Client: My target is a type II toxin-antitoxin system RelE/ParE family toxin, with this sequence: MFNVITHPAALNELIELPDNLRGRMARLIERLEQEGNKMKMPHSRVIGGGLFELRVGDKNIARTLYAYATGNEIYLLHAFVKKTQKTPTKAIEIARMRLKEMK

The binder is an antibody Fv directed at a largely helical site, and it starts as: VH: QITLKESGPTLVKPTQTLTLTCTFSGFSLATSPRSTSWIRQPPGKALEWLASIWLLDLKFYNPSLKSRLTVTKDTSKNQVVLTMTNMDPVDTATYYCARTVPISGDYWGQGTLVTVSS VL: DIQMTQSPSSLSTSVGDRVTITCRASQDIYKDLAWYQQKPGKAPKLLIYDADKLQSGVASRFSGSGSGTDFTFTISSLQPEDVATYFCQQYLDLGQTFGQGTKLEIK

Predicted starting complex, target first:
């Protein structure tokens, strides 16, 4: 079992998700707390550089970027609705900035 | 070990407001995005989900009962509280609090029977 | 809202028989489905999670299968202690729903 710690800005982003996406993302975060590094596609994807992405199904386009810390801690860094194929880079930059803030 | 325990009145008069408290032991509501659900079961009938609360204030309600339900949590007391207004005899049921993420341990309280009658 | 339709509503059979119970979801829930056993006066007990994974400490005669919308729960050889009500639960999101239950009895 892992301890999930949510960046304050990521918490606000989770709260603001559309209702159906928010409920599904919340359930995935609960699974992450229990499964940790055993979570795999389609629920989780490796981004690189220590970052991972929770994914809400085919028709649901919400994502949450997260990273593992020392011990059994997981930081939730950035939640967003995927709007374009082009710009996961900006989301990654936000997540990395927030990871530094939590360290 | 993680345990959940429901507490509150066992007899309520029609039109009164029911308040039930779920108290957690063995883990902290303050440090984890853990969901808590309230689920009821009328005698001899199916389970009915009422409400869930996740993180600080993310709340989900059964649409058919939404106007009568409020769920809150008090992390300092390690408690989740359900309030249900305008109780009626058809609301007589066993009320459970539960953590309903089956993978790492599905935790249910033992339940509390609430009877609604004059 | 995700509806769960369970059948049969009751079943009476003999010790040693194979028991099959089904649940159908109104939309794709992937494998986010659990099966519970409940005896009178007791809280539900988890038997199967993620559609087909046996919970720790649960007898191997219990099994589950399915994905998407159609799910099956099986008791390979019914034992006297298996008299109970069985039901499914979807947990795709926090607005979870339950099947109405199957009351299992021995003839």
């Amino acid at each position: 079992m892992f301890n999930v710690i949510t960046h304050p800005a990521a918490l606000n982003e989770l709260i603001e998700l559309p209702d159906n996406l928010r409920g599904r993302m919340a359930r995935l975060i609960e699974r992450l707390e229990q499964e940790g590094n055993k979570m795999k596609m389609p629920h989780s994807r490796v981004i690189g550089g220590g970052l991972f992405e929770l994914r809400v199904g085919d028709k649901n386009i919400a994502r949450t970027l997260y990273a593992y810390a020392t011990g059994n801690e997981i930081y939730l860094l950035h939640a967003f609705v995927k709007k374009t194929q082009k710009t996961p880079t900006k989301a990654i930059e936000i997540a990395r900035m927030r990871l530094k803030e939590m360290k | 070990q993680i345990t959940l325990k429901e507490s509150g009145p066992t007899l309520v008069k029609p039109t009164q407001t029911l308040t039930l408290t779920c108290t957690f032991s063995g883990f902290s509501l303050a440090t984890s995005p853990r969901s808590t659900s309230w689920i009821r079961q009328p005698p001899g009938k199916a389970l009915e989900w009422l409400a869930s609360i996740w993180l600080l204030d993310l709340k989900f309600y059964n649409p058919s009962l939404k106007s009568r339900l409020t769920v809150t949590k008090d992390t300092s007391k390690n408690q989740v509280v359900l309030t249900m207004t305008n109780m009626d005899p058809v609301d007589t049921a066993t009320y459970y609090c539960a953590r309903t993420v089956p993978i790492s341990g599905d935790y249910w309280g033992q339940g509390t029977l609430v009877t609604v009658s004059s | 809202d995700i509806q769960m339709t369970q059948s049969p509503s009751s079943l009476s059979t003999s010790v040693g028989d194979r028991v099959t119970i089904t649940c159908r979801a109104s939309q794709d829930i992937y494998k986010d489905l659990a099966w519970y056993q409940q005896k009178p006066g007791k809280a539900p007990k988890l038997l199967i999670y993620d559609a087909d994974k046996l919970q720790s400490g649960v007898a191997s005669r219990f099994s589950g299968s399915g994905s998407g919308t159609d799910f099956t729960f099986t008791i390979s050889s019914l034992q006297p202690e298996d008299v109970a009500t069985y039901f499914c639960q979807q947990y795709l999101d926090l607005g979870q729903t339950f099947g109405q239950g199957t009351k299992l009895e021995i003839k």

Consultant: The structures and outcomes here all come from computation, not from measurement. Numbering is sequential along each chain, rather than by an antibody scheme.

In the starting model, CDR-H2 covers a nonpolar patch including target Leu11, Ile15, Ala26 and Ile29, while CDR-L3 lies against target Gly23, Arg24 and Ala26. Heavy-chain Ser35 and Thr100 hydrogen-bond to target Glu30 and Arg27, respectively. Salt bridges join heavy-chain Arg34 to target Glu33, and light-chain Asp32 and Asp50 to target Arg31. Each mutant is built on, and compared with, the best so far: the working design.

Client: Does light-chain p.Gly95Arg make this a better binder?

Consultant: Yes, it is predicted to. Glycine at this CDR-L3 position has no steady contact, whereas arginine just reaches target Asp19 and Asn20. Neighbouring light-chain Leu94 also gains packing and a backbone hydrogen bond with target Gly23, so the benefit may come partly from a better-seated loop. This becomes the working design.

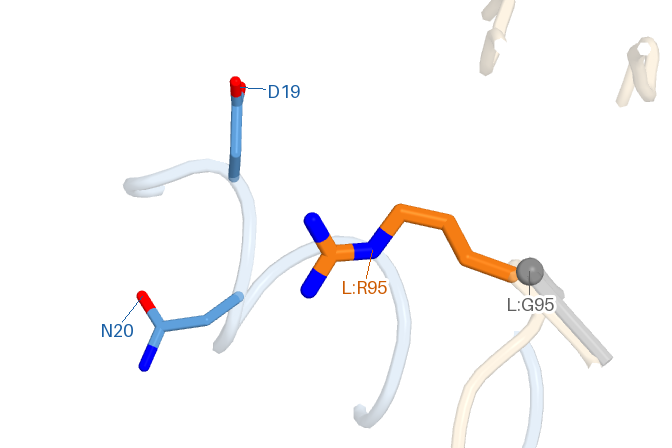
Light-chain p.Gly95Arg near target Asp19 and Asn20, with the old side chain gray, the new one orange and target residues blue. The close-ups each come from a single predicted structure, whose polar contacts are dashed; the text follows the consensus of the predictions, so the two can differ.

Client: If we swap in light-chain p.Leu94Ser, does the binder hold on any differently?

Consultant: Yes, its predicted hold is far weaker. Leucine rests against target Gly23, Ala26 and Arg27. Serine only grazes Gly23, and the backbone hydrogen bond disappears. A small polar side chain probably cannot cover this helix face, so leucine stays.

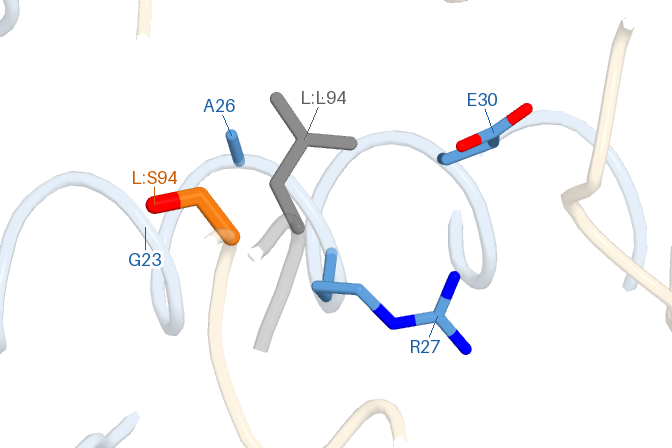
Light-chain p.Leu94Ser with target Gly23, Ala26, Arg27 and Glu30.

Client: Is binding better after heavy-chain p.Thr100Asp + light-chain p.Arg95Asn, or not?

Consultant: Not better; it is predicted to be worse. In CDR-H3, aspartate trades threonine's backbone hydrogen bond to target Arg27 for a salt bridge, and heavy-chain Val101 gains contact with target Glu30. Asparagine loses arginine's light touch on target Asp19 and Asn20. Either mutation could be responsible, and neither is kept.

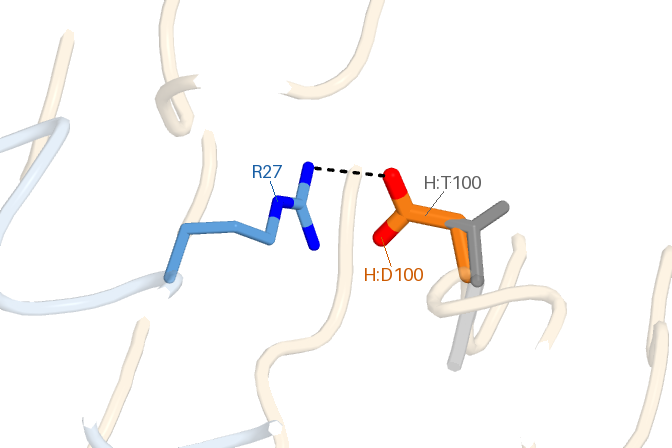
Heavy-chain p.Thr100Asp beside target Arg27.

Client: Would it bind better or worse after light-chain p.Tyr30Phe?

Consultant: Neither; predicted binding is similar. This CDR-L1 tyrosine only brushes target Arg24, Pro42, His43 and Asp58. Phenylalanine has no steady contact, while light-chain Gln27 gains a hydrogen bond to target Arg24. The hydroxyl seems to matter little, and the working design stands.

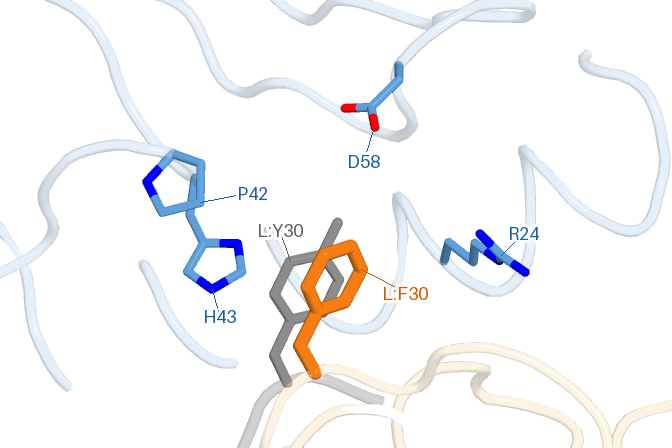
Light-chain p.Tyr30Phe with target Arg24, Pro42, His43 and Asp58.

Client: Does heavy-chain p.Arg34Tyr + p.Thr100Glu weaken or strengthen the grip?

Consultant: It weakens the modelled grip, so both are dropped. In CDR-H1, tyrosine keeps arginine's contact with target Met1 and adds target Gln34, but loses the salt bridge to target Glu33. Glutamate replaces the backbone hydrogen bond to target Arg27 with a salt bridge. Both mutants with an acid there fare worse, perhaps because burying charge is costly, but neither isolates that effect.

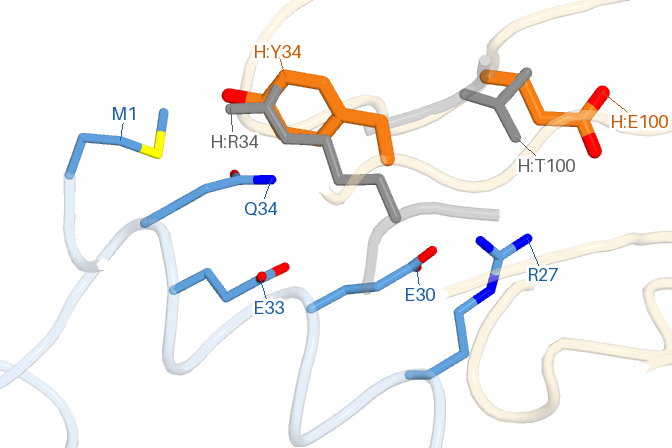
Heavy-chain p.Arg34Tyr + p.Thr100Glu with target Met1, Arg27, Glu33 and Gln34.

Client: Would heavy-chain p.Ser32Tyr hurt how the binder sticks?

Consultant: No, no real effect is predicted. Tyrosine loses this CDR-H1 serine's hydrogen bond to target Glu33 and finds no replacement, while heavy-chain Ile103 comes away from target Gln34. Both contacts appear dispensable, but without a gain, serine stays.

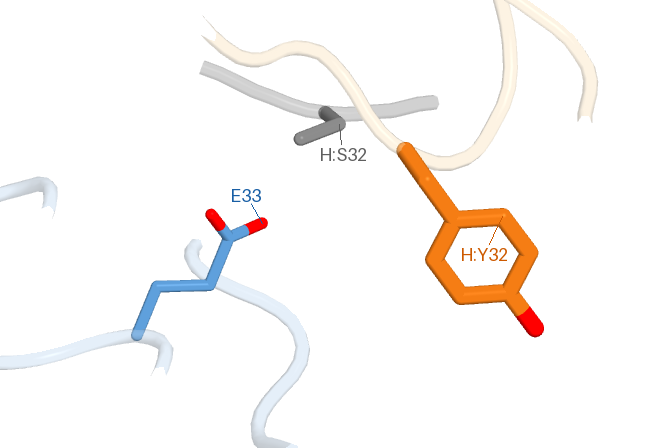
Heavy-chain p.Ser32Tyr near target Glu33.

Client: Does light-chain p.Asp32Thr make it a better binder?

Consultant: No, a far worse one in the prediction. This CDR-L1 aspartate forms a salt bridge with target Arg31, whereas neutral threonine makes no lasting contact. Light-chain Leu94 also loses its packing against target Gly23. The charge pair probably helps anchor the light chain, and it is retained.

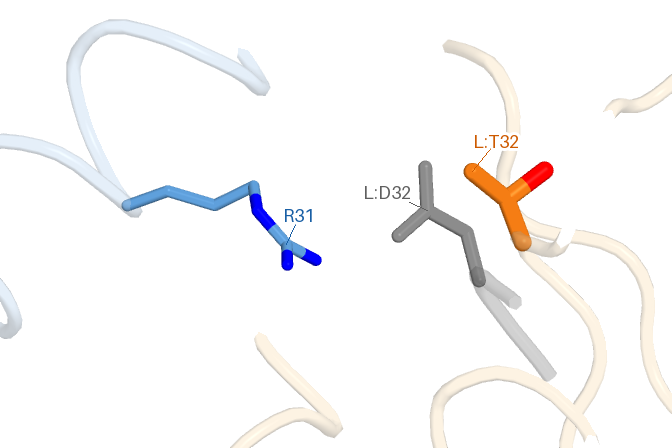
Light-chain p.Asp32Thr beside target Arg31.

Client: With heavy-chain p.Ser104Arg swapped in, does it hold on any differently?

Consultant: Not really; the computed hold is as before. Arginine in CDR-H3 lies against target Gln34, which serine only skims. Hydrogen bonds appear from heavy-chain Trp54 to target Glu30 and from light-chain Gln27 to target Arg24, but light-chain Asp50 loses its salt bridge to target Arg31. These changes may cancel, and serine remains.

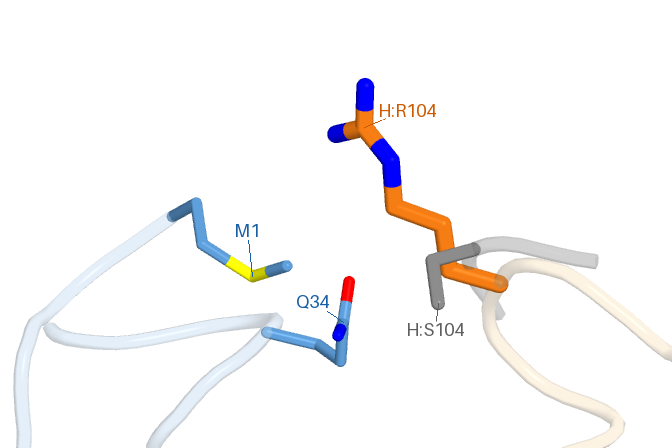
Heavy-chain p.Ser104Arg with target Met1 and Gln34.

Client: Is binding better after heavy-chain p.Ser32His, or not?

Consultant: Not better; it is predicted to be unchanged. Histidine hydrogen-bonds to target Glu33 just as serine does, and heavy-chain Ser104 settles against target Gln34. Exchanging one polar partner for another seems to add nothing, so it is not adopted.

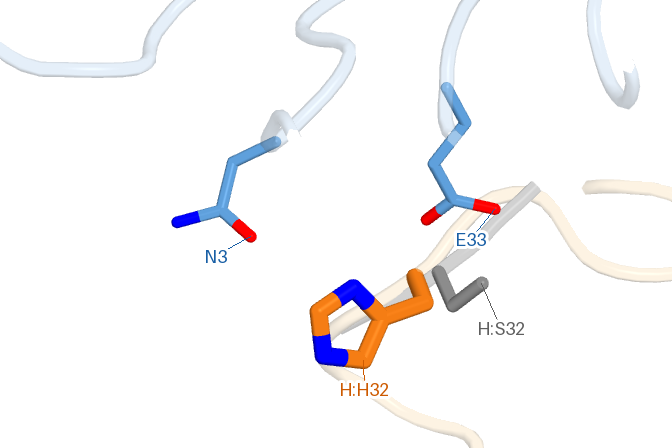
Heavy-chain p.Ser32His with target Asn3 and Glu33.

Client: Would it bind better or worse after heavy-chain p.Arg34Gly?

Consultant: Neither; binding is expected to be similar. Glycine gives up the contact with target Met1 and the salt bridge to target Glu33, only grazing Glu30 and Glu33 on the target. Arginine stays, though it apparently contributes little. That hints that losing this bridge is not what hurts the earlier tyrosine and glutamate mutant.

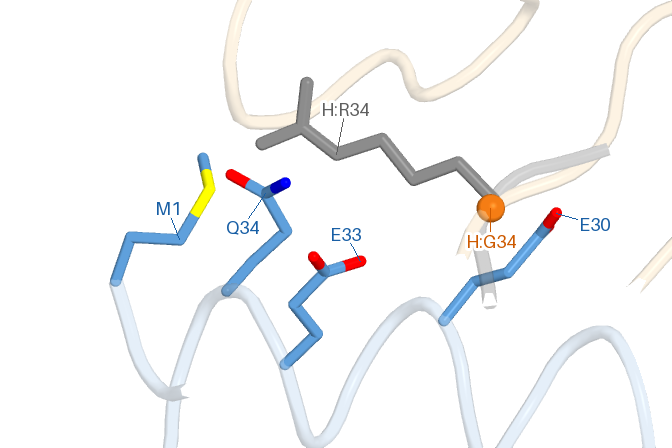
Heavy-chain p.Arg34Gly with target Met1, Glu30 and Glu33.

Client: Could you tell me whether light-chain p.Tyr91Gln weakens or strengthens the grip?

Consultant: It strengthens the predicted grip and joins the working design. The contacts do not explain why. This CDR-L3 tyrosine has a backbone hydrogen bond to target Arg27, which glutamine scarcely reaches. Light-chain Gln27 gains a hydrogen bond to target Arg24, but that also appears in mutants with no benefit.

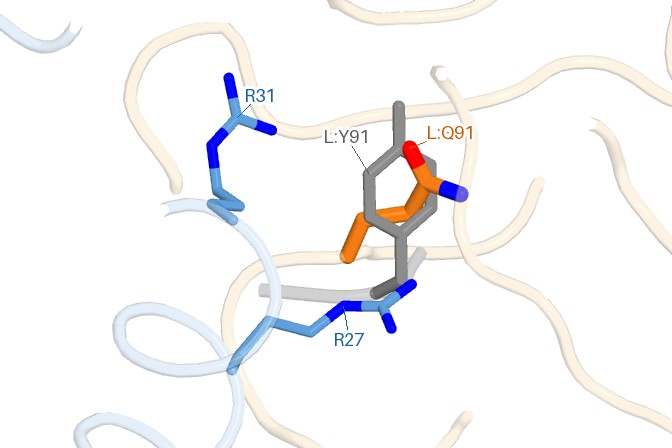
Light-chain p.Tyr91Gln with target Arg27 and Arg31.

Client: On this background, would light-chain p.Leu94Ser hurt how it sticks?

Consultant: Yes, it is predicted to hurt. Serine now keeps the packing and backbone hydrogen bond with target Gly23, even adding another bond, but loses target Ala26. Heavy-chain Ser32 and Leu55 also lose their contacts with target Glu33 and Leu11, respectively. Extra hydrogen bonding seems a poor substitute for nonpolar coverage, so leucine stays.

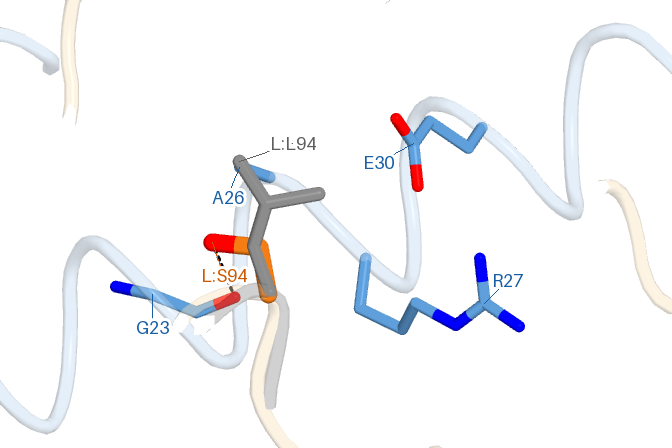
Light-chain p.Leu94Ser beside target Gly23, Ala26, Arg27 and Glu30.

Client: Does heavy-chain p.Pro33Asn make it a better binder?

Consultant: No, it is modelled as no different. Proline in CDR-H1 leans on target Glu33. Asparagine hydrogen-bonds to it instead, while heavy-chain Ser32 stops doing so, and light-chain Tyr30 gains contact with target His43. It looks like an even trade, and proline remains.

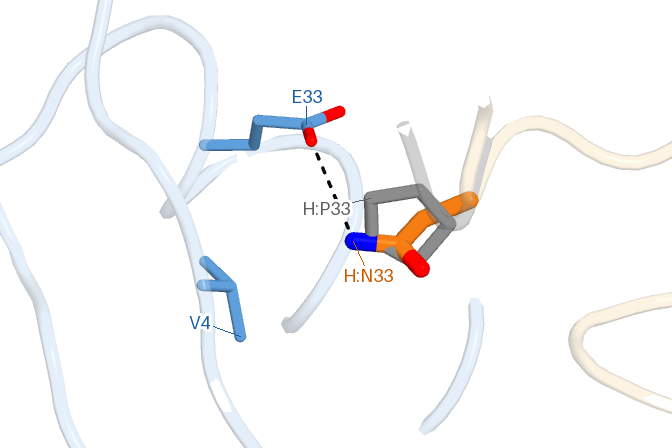
Heavy-chain p.Pro33Asn with target Val4 and Glu33.

Client: If we swap in light-chain p.Arg95Ser, does the hold change?

Consultant: Yes, it is predicted to loosen. Arginine rests against target Asn20 in the working design, and serine makes no steady contact. Light-chain Tyr30 gains contact with target Pro42, and light-chain Asp93 a salt bridge to target Arg24, without making up the loss. Arginine's reach probably matters, and it is kept.

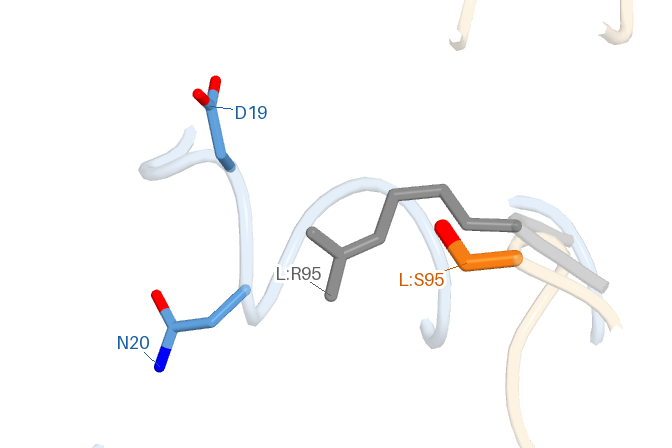
Light-chain p.Arg95Ser near target Asp19 and Asn20.

Client: Is binding better after heavy-chain p.Trp54Ala + p.Leu56Phe, or not?

Consultant: Better, yes, as predicted, and both CDR-H2 mutations are carried forward. Alanine gives up tryptophan's packing against target Ala26 and Ile29. Phenylalanine sits against target Thr6 and Leu11, where leucine only brushes the latter. Heavy-chain Leu55 and Leu58 lose contact with target Leu11 and Arg22, respectively, while light-chain Tyr30 gains target Pro42. Removing one large ring may let the other settle, but neither mutation can be credited alone.

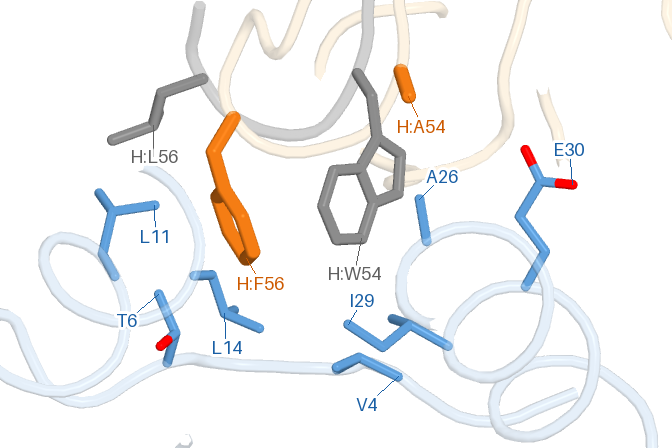
Heavy-chain p.Trp54Ala + p.Leu56Phe with target Thr6, Leu11, Ala26 and Ile29.

Client: Would it bind better or worse after heavy-chain p.Val101Thr?

Consultant: Neither; computed binding is similar. This CDR-H3 valine hardly meets target Arg27. Threonine, similar in size but polar, hydrogen-bonds to target Gln34, and light-chain Leu94 gains contact with target Arg27. The new bond may merely replace one to water, and valine stays.

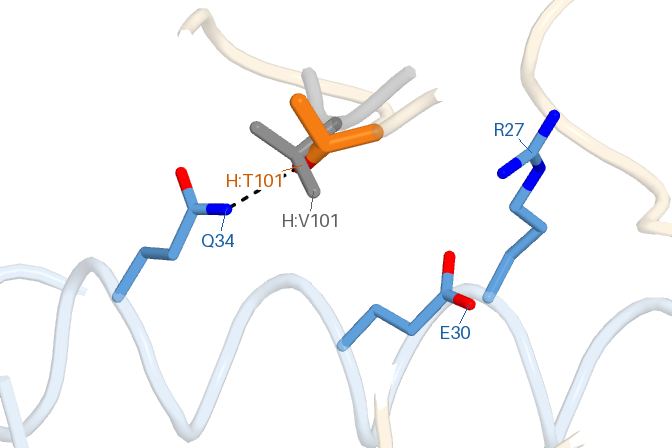
Heavy-chain p.Val101Thr with target Arg27, Glu30 and Gln34.

Client: Does heavy-chain p.Ser32Arg + p.Phe56Asn weaken or strengthen the grip?

Consultant: It weakens the predicted grip, and neither is kept. Arginine exchanges serine's faint contact with target Glu33 for faint ones with target Met1 and Phe2. Asparagine keeps target Leu11 but loses target Thr6, and light-chain Asp32 loses a hydrogen bond to target His43. Since other replacements of heavy-chain Ser32 are tolerated, the missing ring is the likelier cause, though it is not isolated.

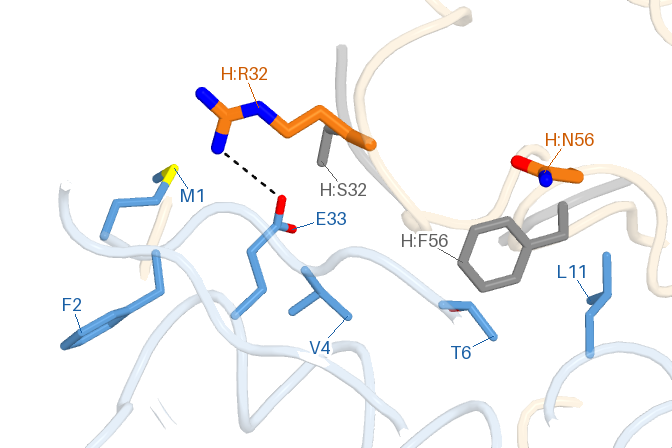
Heavy-chain p.Ser32Arg + p.Phe56Asn with target Met1, Phe2, Thr6, Leu11 and Glu33.

Client: Which design comes out best overall?

Consultant: The one combining light-chain p.Tyr91Gln + p.Gly95Arg with heavy-chain p.Trp54Ala + p.Leu56Phe. It is predicted to bind far better than the start, with a confidently modelled interface. Its sequence is: VH: QITLKESGPTLVKPTQTLTLTCTFSGFSLATSPRSTSWIRQPPGKALEWLASIALFDLKFYNPSLKSRLTVTKDTSKNQVVLTMTNMDPVDTATYYCARTVPISGDYWGQGTLVTVSS VL: DIQMTQSPSSLSTSVGDRVTITCRASQDIYKDLAWYQQKPGKAPKLLIYDADKLQSGVASRFSGSGSGTDFTFTISSLQPEDVATYFCQQQLDLRQTFGQGTKLEIK

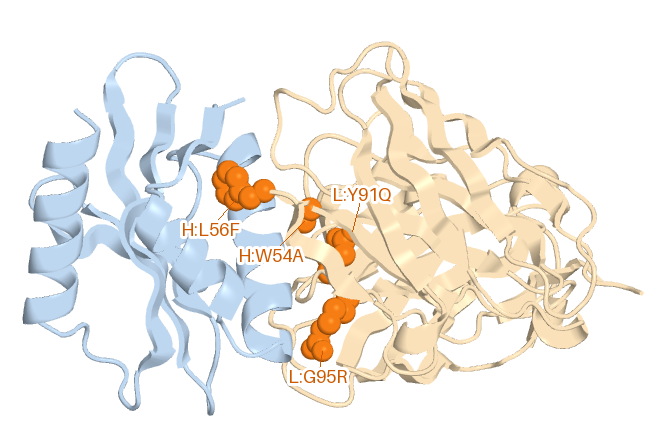
The whole final complex, with the target pale blue, the binder pale orange and side chains that differ from the start as orange spheres.

Client: So what does this target want from a binder?

Consultant: The predictions most clearly favor three light-chain features: acidic Asp32 facing target Arg31, nonpolar Leu94 covering target Gly23 and Ala26, and long Arg95 reaching target Asn20. They also prefer glutamine to tyrosine at light-chain position 91, for unclear reasons.

On the heavy chain, they favor aromatic Phe56 against target Thr6 and Leu11, together with a small residue at position 54. Heavy-chain Ser35 and Thr100 retain hydrogen bonds to target Glu30 and Arg27, though no mutant isolates their worth. Single mutations at heavy-chain positions 32, 33, 34, 101 and 104, around target Glu33 and Gln34, make little difference.

The predictions argue against removing the charge at light-chain position 32 or placing small polar residues at light-chain positions 94 and 95. Less certainly, they disfavor an acid at heavy-chain position 100 and asparagine at heavy-chain position 56. An added salt bridge or hydrogen bond does not by itself signal better predicted binding.